Biochemist: The target is a dinitrogenase iron-molybdenum cofactor biosynthesis domain-containing protein from TACK group archaea: MKYLIPLQENSGITSRISFHFGRSPYYAIVTHDQSADKIEMEIRSISSISHGELCGAGDLVEKAGVDAVIVKGIGPKAIQILRERGVKIYMTSSESLNQVIEEIKTGKLRSAGGDVLCR

The starting antibody Fv, with heavy (HC) and light (LC) chains each numbered sequentially: VH: QVQLQQSGAELARPGASVKLSCKASGYTNYIFYISWVKQRTGQGLEWIGENSIILGEVYHNEKFRGKATLTADKSSSTAYVQLSSLTSEDSAVYFCARDSFLGEIYYWGQGTLVTVSA VL: DVLMTQTPLSLPVSLGDQASISCRSSQSLLDSNGNNRLEWYLQKPGQSPKLLIYKASNRASGVPDRFSGSGSGTDFTLKISRVEAEDLGVYYCFQNFKRPRTFGGGTKLEIK

In silico complex, binder last:
């Protein structure tokens, strides 16, 4: 399963998770192969300046074949777009990418409900 | 880019131990696995195990229990295999390889020759 | 452990021939995502193995179109449509699905 995680910075696995899914300077692509019991990861920078929607993140979702996003917060427009594309949305209270990776490995991801909205 | 640099050839006596290294450069933006593979002269390939330097995960092939120990050092981005209680059966080329299910780039180190002779 | 059985053990060919190598696994290599976790490698004398095919049928970067992989589950085939001199060496199948990871015994492609 392939996840997209918005990051505030690129410090490898110690990178802090961004509050702004559509406006993050970096995104981690994390692949969890549960059958092989492996995690692979790549951090990508977003050079696109488009804002408000899934501009650069939407490109990664499609081109990388992302199955889900893991976010600290996400707006209602982004939620609708992701759900229309069949992309799952998970919420995290973790501060760093390595903590999110541990949530993925242990299966402790929390699904976003229909009423989970952030400003 | 990740590149794999293996340590030089080893000549050892029976009963000794050797520690082989595989340095991975270009590591900061990636998590991937390093596999270790043994090949005796004129013979096939055997998977020893794998580790992820960044995650600290290590998986040993039970066939090599007590013979091969996989370790890693995050600060130097280096994976190791230690071979203990050496015998002539341990004389082989030992490869490290980037093991990736993403399928984009697979790299093998050049191999390290270990020769065990009295 | 997943046993990987390659046939033939030796495959003598003339340049320009078609070659076909079989690999059979003792367990299915098809994962829950529909990927067959089977790889093909070529090792030339004195060299490290080089990846040819991953996920049973995908060519690695820089691998010529004359190489093709096929099969699913437990039965896999590597085909070379027109053998060239640079293709000679030992071919290994490898499963990357279950631990321990295991190689086939190898198939030596050589001039007749």
């Amino acid at each position: 399963m392939k996840y997209l995680i918005p990051l505030q910075e690129n410090s490898g696995i110690t990178s802090r998770i961004s509050f702004h899914f559509g406006r993050s300077p970096y995104y981690a692509i994390v692949t969890h192969d549960q059958s092989a019991d492996k995690i692979e990861m790549e951090i990508r920078s977003i050079s696109s300046i488009s804002h408000g929607e899934l501009c650069g993140a939407g490109d990664l979702v499609e081109k990388a074949g992302v199955d889900a996003v893991i976010v600290k917060g996400i707006g209602p427009k982004a939620i609708q777009i992701l759900r229309e594309r069949g992309v799952k949305i998970y919420m995290t209270s973790s501060e760093s990418l390595n903590q999110v990776i541990e949530e993925i490995k242990t299966g402790k991801l929390r699904s976003a409900g229909g009423d989970v909205l952030c400003r | 880019q990740v590149q794999l640099q293996q340590s030089g050839a080893e000549l050892a006596r029976p009963g000794a131990s050797v520690k082989l290294s595989c340095k991975a450069s270009g590591y900061t933006n990636y998590i991937f696995y390093i596999s270790w593979v043994k090949q005796r002269t004129g013979q096939g390939l055997e998977w020893i195990g794998e580790n992820s330097i960044i995650l600290g995960e290590v998986y040993h092939n039970e066939k090599f229990r007590g013979k091969a120990t996989l370790t890693a050092d995050k600060s130097s981005s280096t994976a190791y295999v230690q071979l203990s209680s050496l015998t002539s059966e341990d004389s082989a080329v030992y490869f490290c390889a980037r093991d990736s299910f993403l399928g984009e780039i697979y790299y093998w180190g050049q191999g390290t020759l270990v020769t065990v002779s009295a | 452990d997943v046993l990987m059985t390659q046939t033939p053990l030796s495959l003598p060919v003339s340049l320009g021939d078609q070659a076909s190598i079989s690999c059979r696994s003792s367990q299915s290599l098809l994962d829950s995502n529909g990927n067959n976790r089977l790889e093909w490698y070529l090792q030339k004398p004195g060299q490290s193995p080089k990846l040819l095919i991953y996920k049973a049928s995908n060519r690695a970067s820089g691998v010529p179109d004359r190489f093709s992989g096929s099969g699913s589950g437990t039965d896999f085939t590597l085909k070379i449509s027109r053998v060239e001199a640079e293709d000679l060496g030992v071919y290994y199948c490898f499963q990357n699905f279950k631990r321990p990871r295991t190689f086939g015994g190898g198939t030596k492609l050589e001039i007749k």

Structural biologist: All structures and mutation effects here are computed predictions, not measurements.

Biochemist: Would HC N29F + HC F101I + LC R99V tighten or loosen the grip on the target?

Structural biologist: Loosen it greatly, the prediction says. Originally, HC Asn29 hydrogen-bonds to target Asn10 and Ile43, HC Phe101 lies against target Thr31, Asp33, Lys38 and Glu40, and LC Arg99 pairs with target Asp37. Valine cannot make that salt bridge, but without a reliable pose for the variant, blame is uncertain.

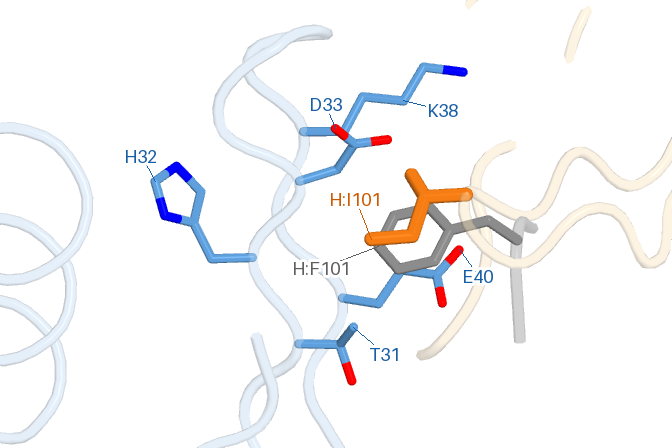
HC F101I near target Thr31, Asp33, Lys38 and Glu40, with the old side chain gray, the new orange and target residues blue. Only one of the repeated predictions is pictured each time, with dashes for its possible hydrogen bonds; the text counts only contacts that most of the models share.

Biochemist: HC F101P + LC N33D + LC N96F: good idea or bad for binding?

Structural biologist: Bad; predicted binding drops, and no dependable pose emerges. LC Asn33 has no stable contact to lose, and LC Asn96 only grazes target Ala36 and Lys38. HC Phe101's backbone hydrogen-bonds to target Glu40, which proline, rigid and lacking an amide hydrogen, might disturb.

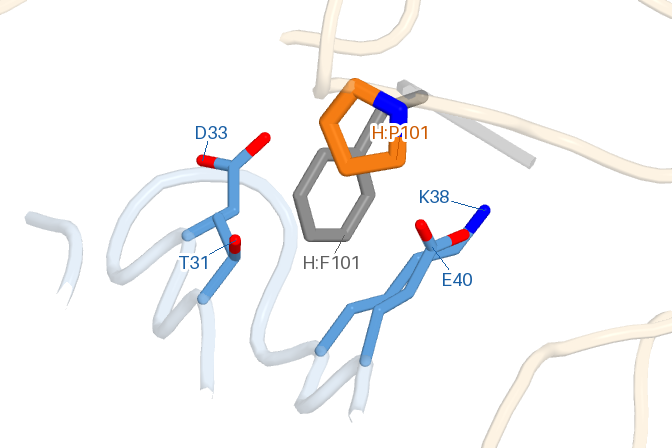
HC F101P beside target Thr31, Asp33, Lys38 and Glu40.

Biochemist: Would HC E50D + HC L55K + HC D99E bind any differently from the running best?

Structural biologist: Yes, far more weakly in the prediction, with no trustworthy pose. HC Glu50 and HC Asp99 both pair with target Lys38, and changing their lengths may spoil that geometry. Lysine also puts charge where HC Leu55 touches greasy target Ile39. Any could be responsible.

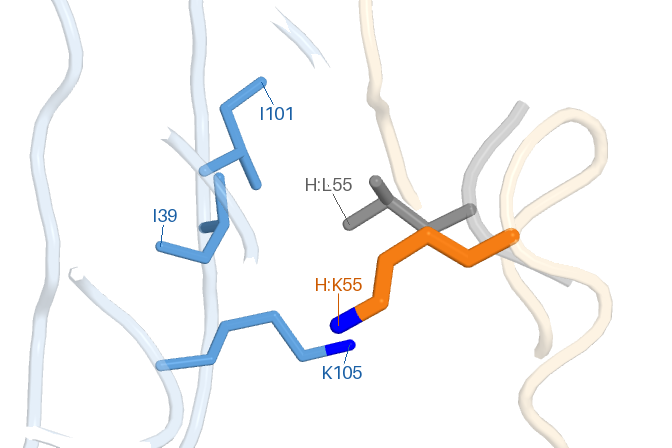
HC L55K, overlaid on the earlier pose, near target Ile39, Ile101 and Lys105.

Biochemist: Suppose HC I31N + HC I54L + HC F101I were present. Would this be a poorer binder?

Structural biologist: No, a better one by prediction, and it becomes the running best. HC Asn31 gives up isoleucine's packing on target Ile13 and Glu40 but adds a hydrogen bond to target Ile39's backbone. HC Leu54 keeps target Ile13 and reaches Met41, a good hydrophobic match. HC Ile101 preserves phenylalanine's contacts, so that position needs no ring. The credit cannot be divided.

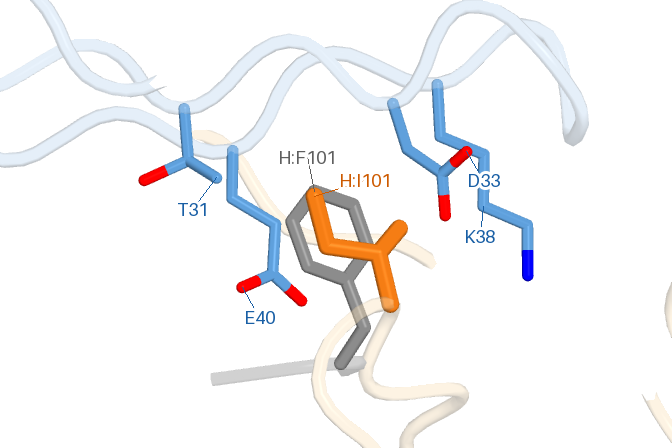
HC F101I against target Thr31, Asp33, Lys38 and Glu40.

Biochemist: Would you expect HC F32Y + LC N33E + LC R37K to help it engage the target?

Structural biologist: Yes, it should help, and all three carry forward. The contacts don't explain why. HC position 32 has no steady contact either way, LC Lys37 keeps arginine's salt bridge to target Asp33, and LC Glu33 brings a like charge near that same aspartate.

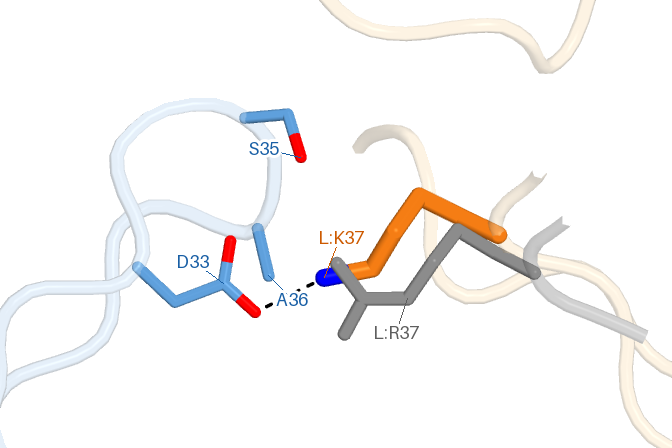
LC R37K near target Asp33, Ser35 and Ala36.

Biochemist: Would HC D99Y + LC F97L + LC R101F tighten or loosen the grip?

Structural biologist: Loosen it sharply, as modelled. Tyrosine forfeits HC Asp99's salt bridge to target Lys38. LC Leu97 only brushes target Ser35, where phenylalanine packed. LC Phe101 rests against target Lys38 but loses arginine's hydrogen bond to target Ala36's backbone. The lost polar bonds plausibly outweigh the new packing.

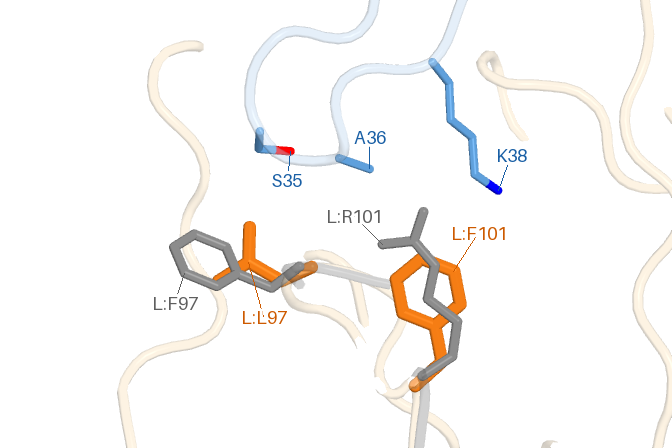
LC R101F and LC F97L near target Ser35, Ala36 and Lys38.

Biochemist: And LC F97L alone, good idea or bad?

Structural biologist: Bad; predicted affinity falls, though less than with all three. Leucine again only skims target Ser35, and LC Arg101 stops packing on target Ala36. The broad ring probably supports this target loop better.

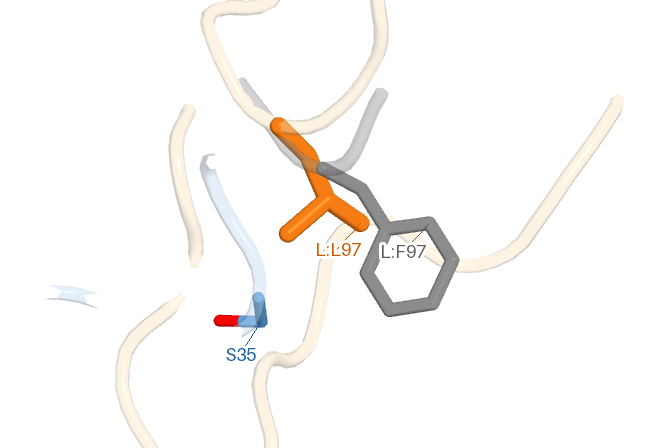
LC F97L beside target Ser35.

Biochemist: Would HC N29F alone bind any differently from the running best?

Structural biologist: Yes, more strongly in the prediction, making it the new running best. Surprisingly, phenylalanine makes no lasting contact, and the hydrogen bonds to target Asn10 and Ile43 vanish. HC Asn31 loses its bonds to target Ile39 and Met41, and HC Tyr30 leaves target Glu42, while HC Tyr32 settles against target Glu40. The loop may sit more comfortably, but the contacts hardly explain the gain.

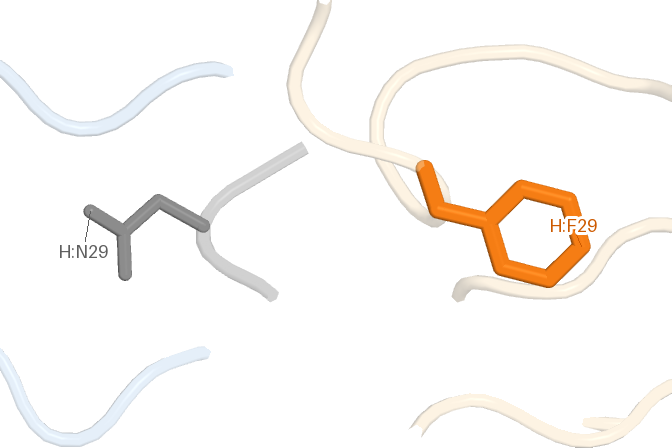
HC N29F, with the old binder overlaid on the new pose and no target residue close enough to draw.

Biochemist: Suppose HC Y30W + HC N31F + LC F97Q were present. A poorer binder?

Structural biologist: Yes, a poorer one is predicted. HC Trp30 loses tyrosine's faint touch on target Gly12 and Met41. HC Phe31 packs along target Met41, Glu42 and Ile43, which asparagine hardly engaged, and LC Gln97 trades packing on target Ser35 for a hydrogen bond. Added contacts don't guarantee improvement, and the culprit is unclear.

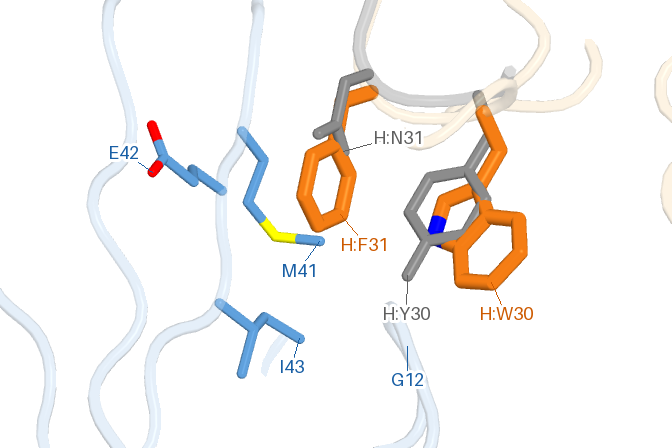
HC N31F and HC Y30W near target Gly12, Met41, Glu42 and Ile43.

Biochemist: Would you expect HC N31P + HC D99E + LC R99S to help engagement?

Structural biologist: No, it should hinder it badly, and no credible pose remains. Proline could distort the loop beside target Met41, glutamate could misplace the bridge to target Lys38, and serine cannot replace LC Arg99's bridge to target Asp37. Both HC D99E and losing that arginine have accompanied steep declines before, though never in isolation.

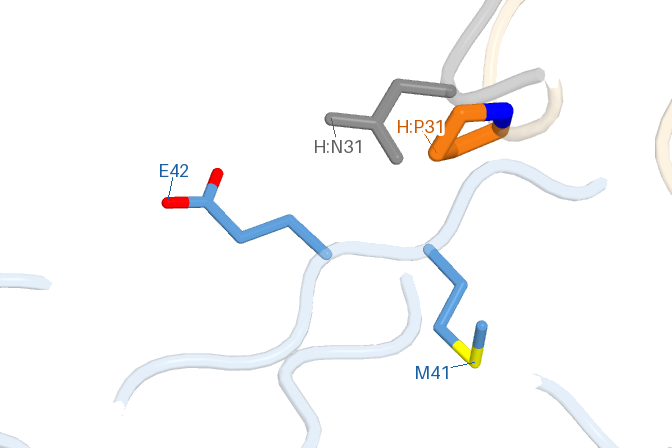
HC N31P near target Met41 and Glu42.

Biochemist: Would HC Y32H + HC E57H + LC F97V tighten or loosen the grip?

Structural biologist: Neither, the prediction suggests, so the running best stays. HC His32 hydrogen-bonds to target Glu40 instead of packing on it, HC His57 gives up glutamate's salt bridge to target Lys105, and LC Val97 barely reaches target Ser35. Gains and losses may cancel, but neither that bridge nor the LC ring looks indispensable.

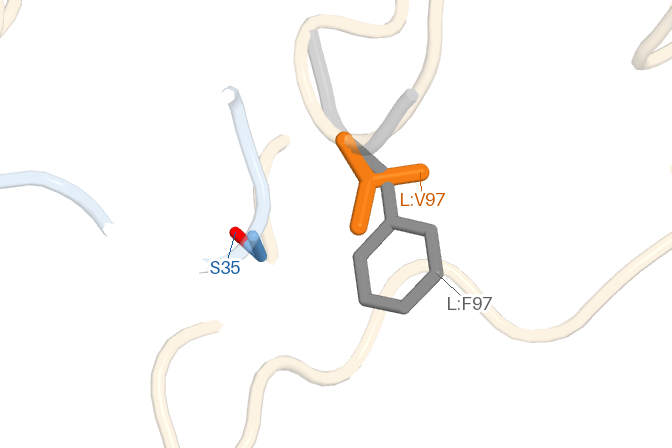
LC F97V beside target Ser35.

Biochemist: HC Y30F + HC I101P + LC E33K: good idea or bad?

Structural biologist: Bad; computed binding plunges. HC Phe30 gains packing on target Gly12, but LC Lys33 loses the hydrogen bond that glutamate now makes to target Met1's backbone. HC Pro101 loses target Thr31, Ile39 and the backbone bond to target Glu40. Both variants with proline there fare worse, making it a suspect.

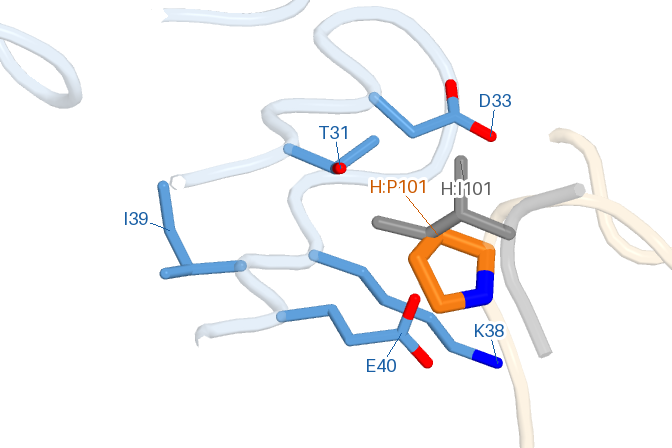
HC I101P among target Thr31, Asp33, Lys38, Ile39 and Glu40.

Biochemist: Would HC L54G bind any differently from the running best?

Structural biologist: Yes, far more weakly by prediction, without a convincing pose. Leucine covers target Ile13 and Met41; glycine has no side chain to do so and makes the loop more flexible. This hydrophobic patch is probably an anchor.

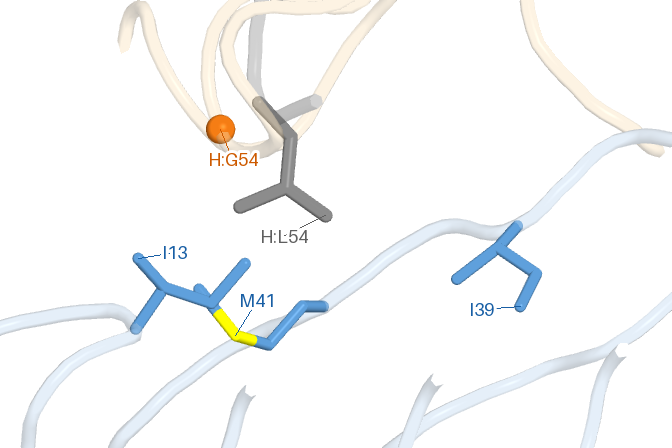
HC L54G near target Ile13, Ile39 and Met41.

Biochemist: Suppose HC I101R were present. Would the binder become poorer?

Structural biologist: Yes, poorer in the prediction. Arginine gains a salt bridge to target Glu40 and hydrogen bonds to the backbones of target Thr31 and Lys38, but loses isoleucine's backbone bond to target Glu40 and its packing on target Thr31. Burying a charge beside target Lys38 may cost more than the new bonds repay.

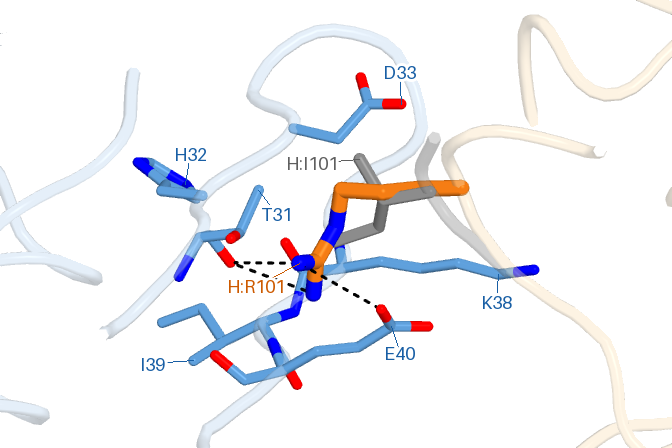
HC I101R among target Thr31, Asp33, Lys38, Ile39 and Glu40.

Biochemist: Would you expect LC K37I to help engagement?

Structural biologist: No, it should hinder it severely. The salt bridge to target Asp33 disappears, isoleucine finds no steady partner, and LC Arg101 loses its packing on target Ala36. Arginine and lysine both make that bridge, so positive charge seems to be what matters.

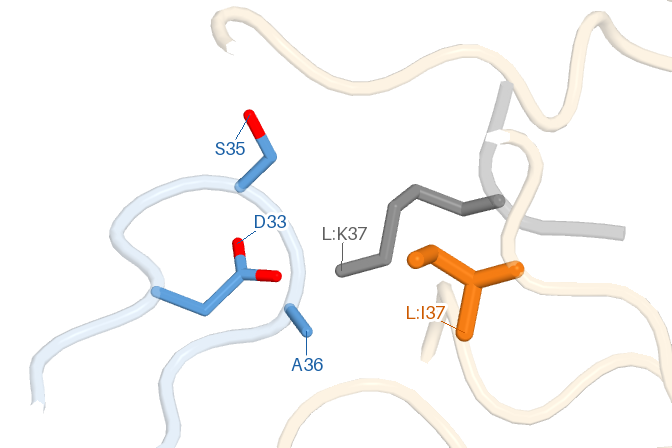
LC K37I near target Asp33, Ser35 and Ala36.

Biochemist: Which design is best overall?

Structural biologist: The one carrying HC N29F + HC I31N + HC F32Y + HC I54L + HC F101I + LC N33E + LC R37K. It is predicted to bind far better than the start, with moderate confidence in its interface.

Its sequence is: VH: QVQLQQSGAELARPGASVKLSCKASGYTFYNYYISWVKQRTGQGLEWIGENSILLGEVYHNEKFRGKATLTADKSSSTAYVQLSSLTSEDSAVYFCARDSILGEIYYWGQGTLVTVSA VL: DVLMTQTPLSLPVSLGDQASISCRSSQSLLDSEGNNKLEWYLQKPGQSPKLLIYKASNRASGVPDRFSGSGSGTDFTLKISRVEAEDLGVYYCFQNFKRPRTFGGGTKLEIK

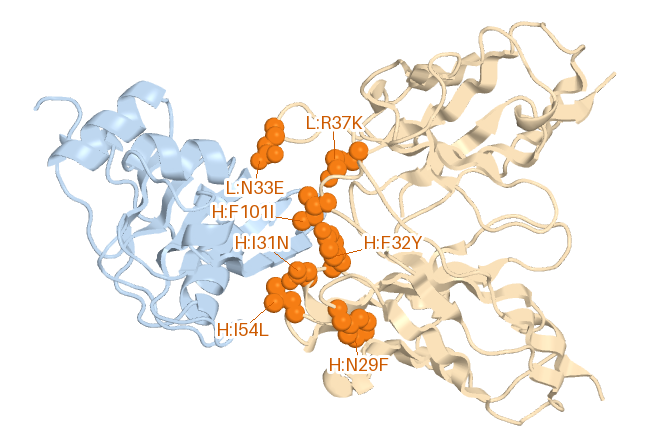
The final complex, with the target pale blue, the binder pale orange and side chains differing from the start as orange spheres.

Biochemist: What does this target want from a binder?

Structural biologist: The predictions favor hydrophobic packing along the target strand from Lys38 to Met41, flanked by matched charges. Single mutations support leucine at HC 54 over target Ile13 and Met41, isoleucine rather than arginine at HC 101, a positive charge at LC 37 facing target Asp33, and phenylalanine over leucine at LC 97. Phenylalanine at HC 29 is also favored, apparently indirectly.

Less directly, they favor keeping HC Glu50 and HC Asp99 around target Lys38, HC Leu55 on target Ile39, and LC Arg99 and LC Arg101 on target Asp37 and Ala36. They argue against prolines beside the target strand, stripping hydrophobic anchors, and trading those central salt bridges for uncharged side chains.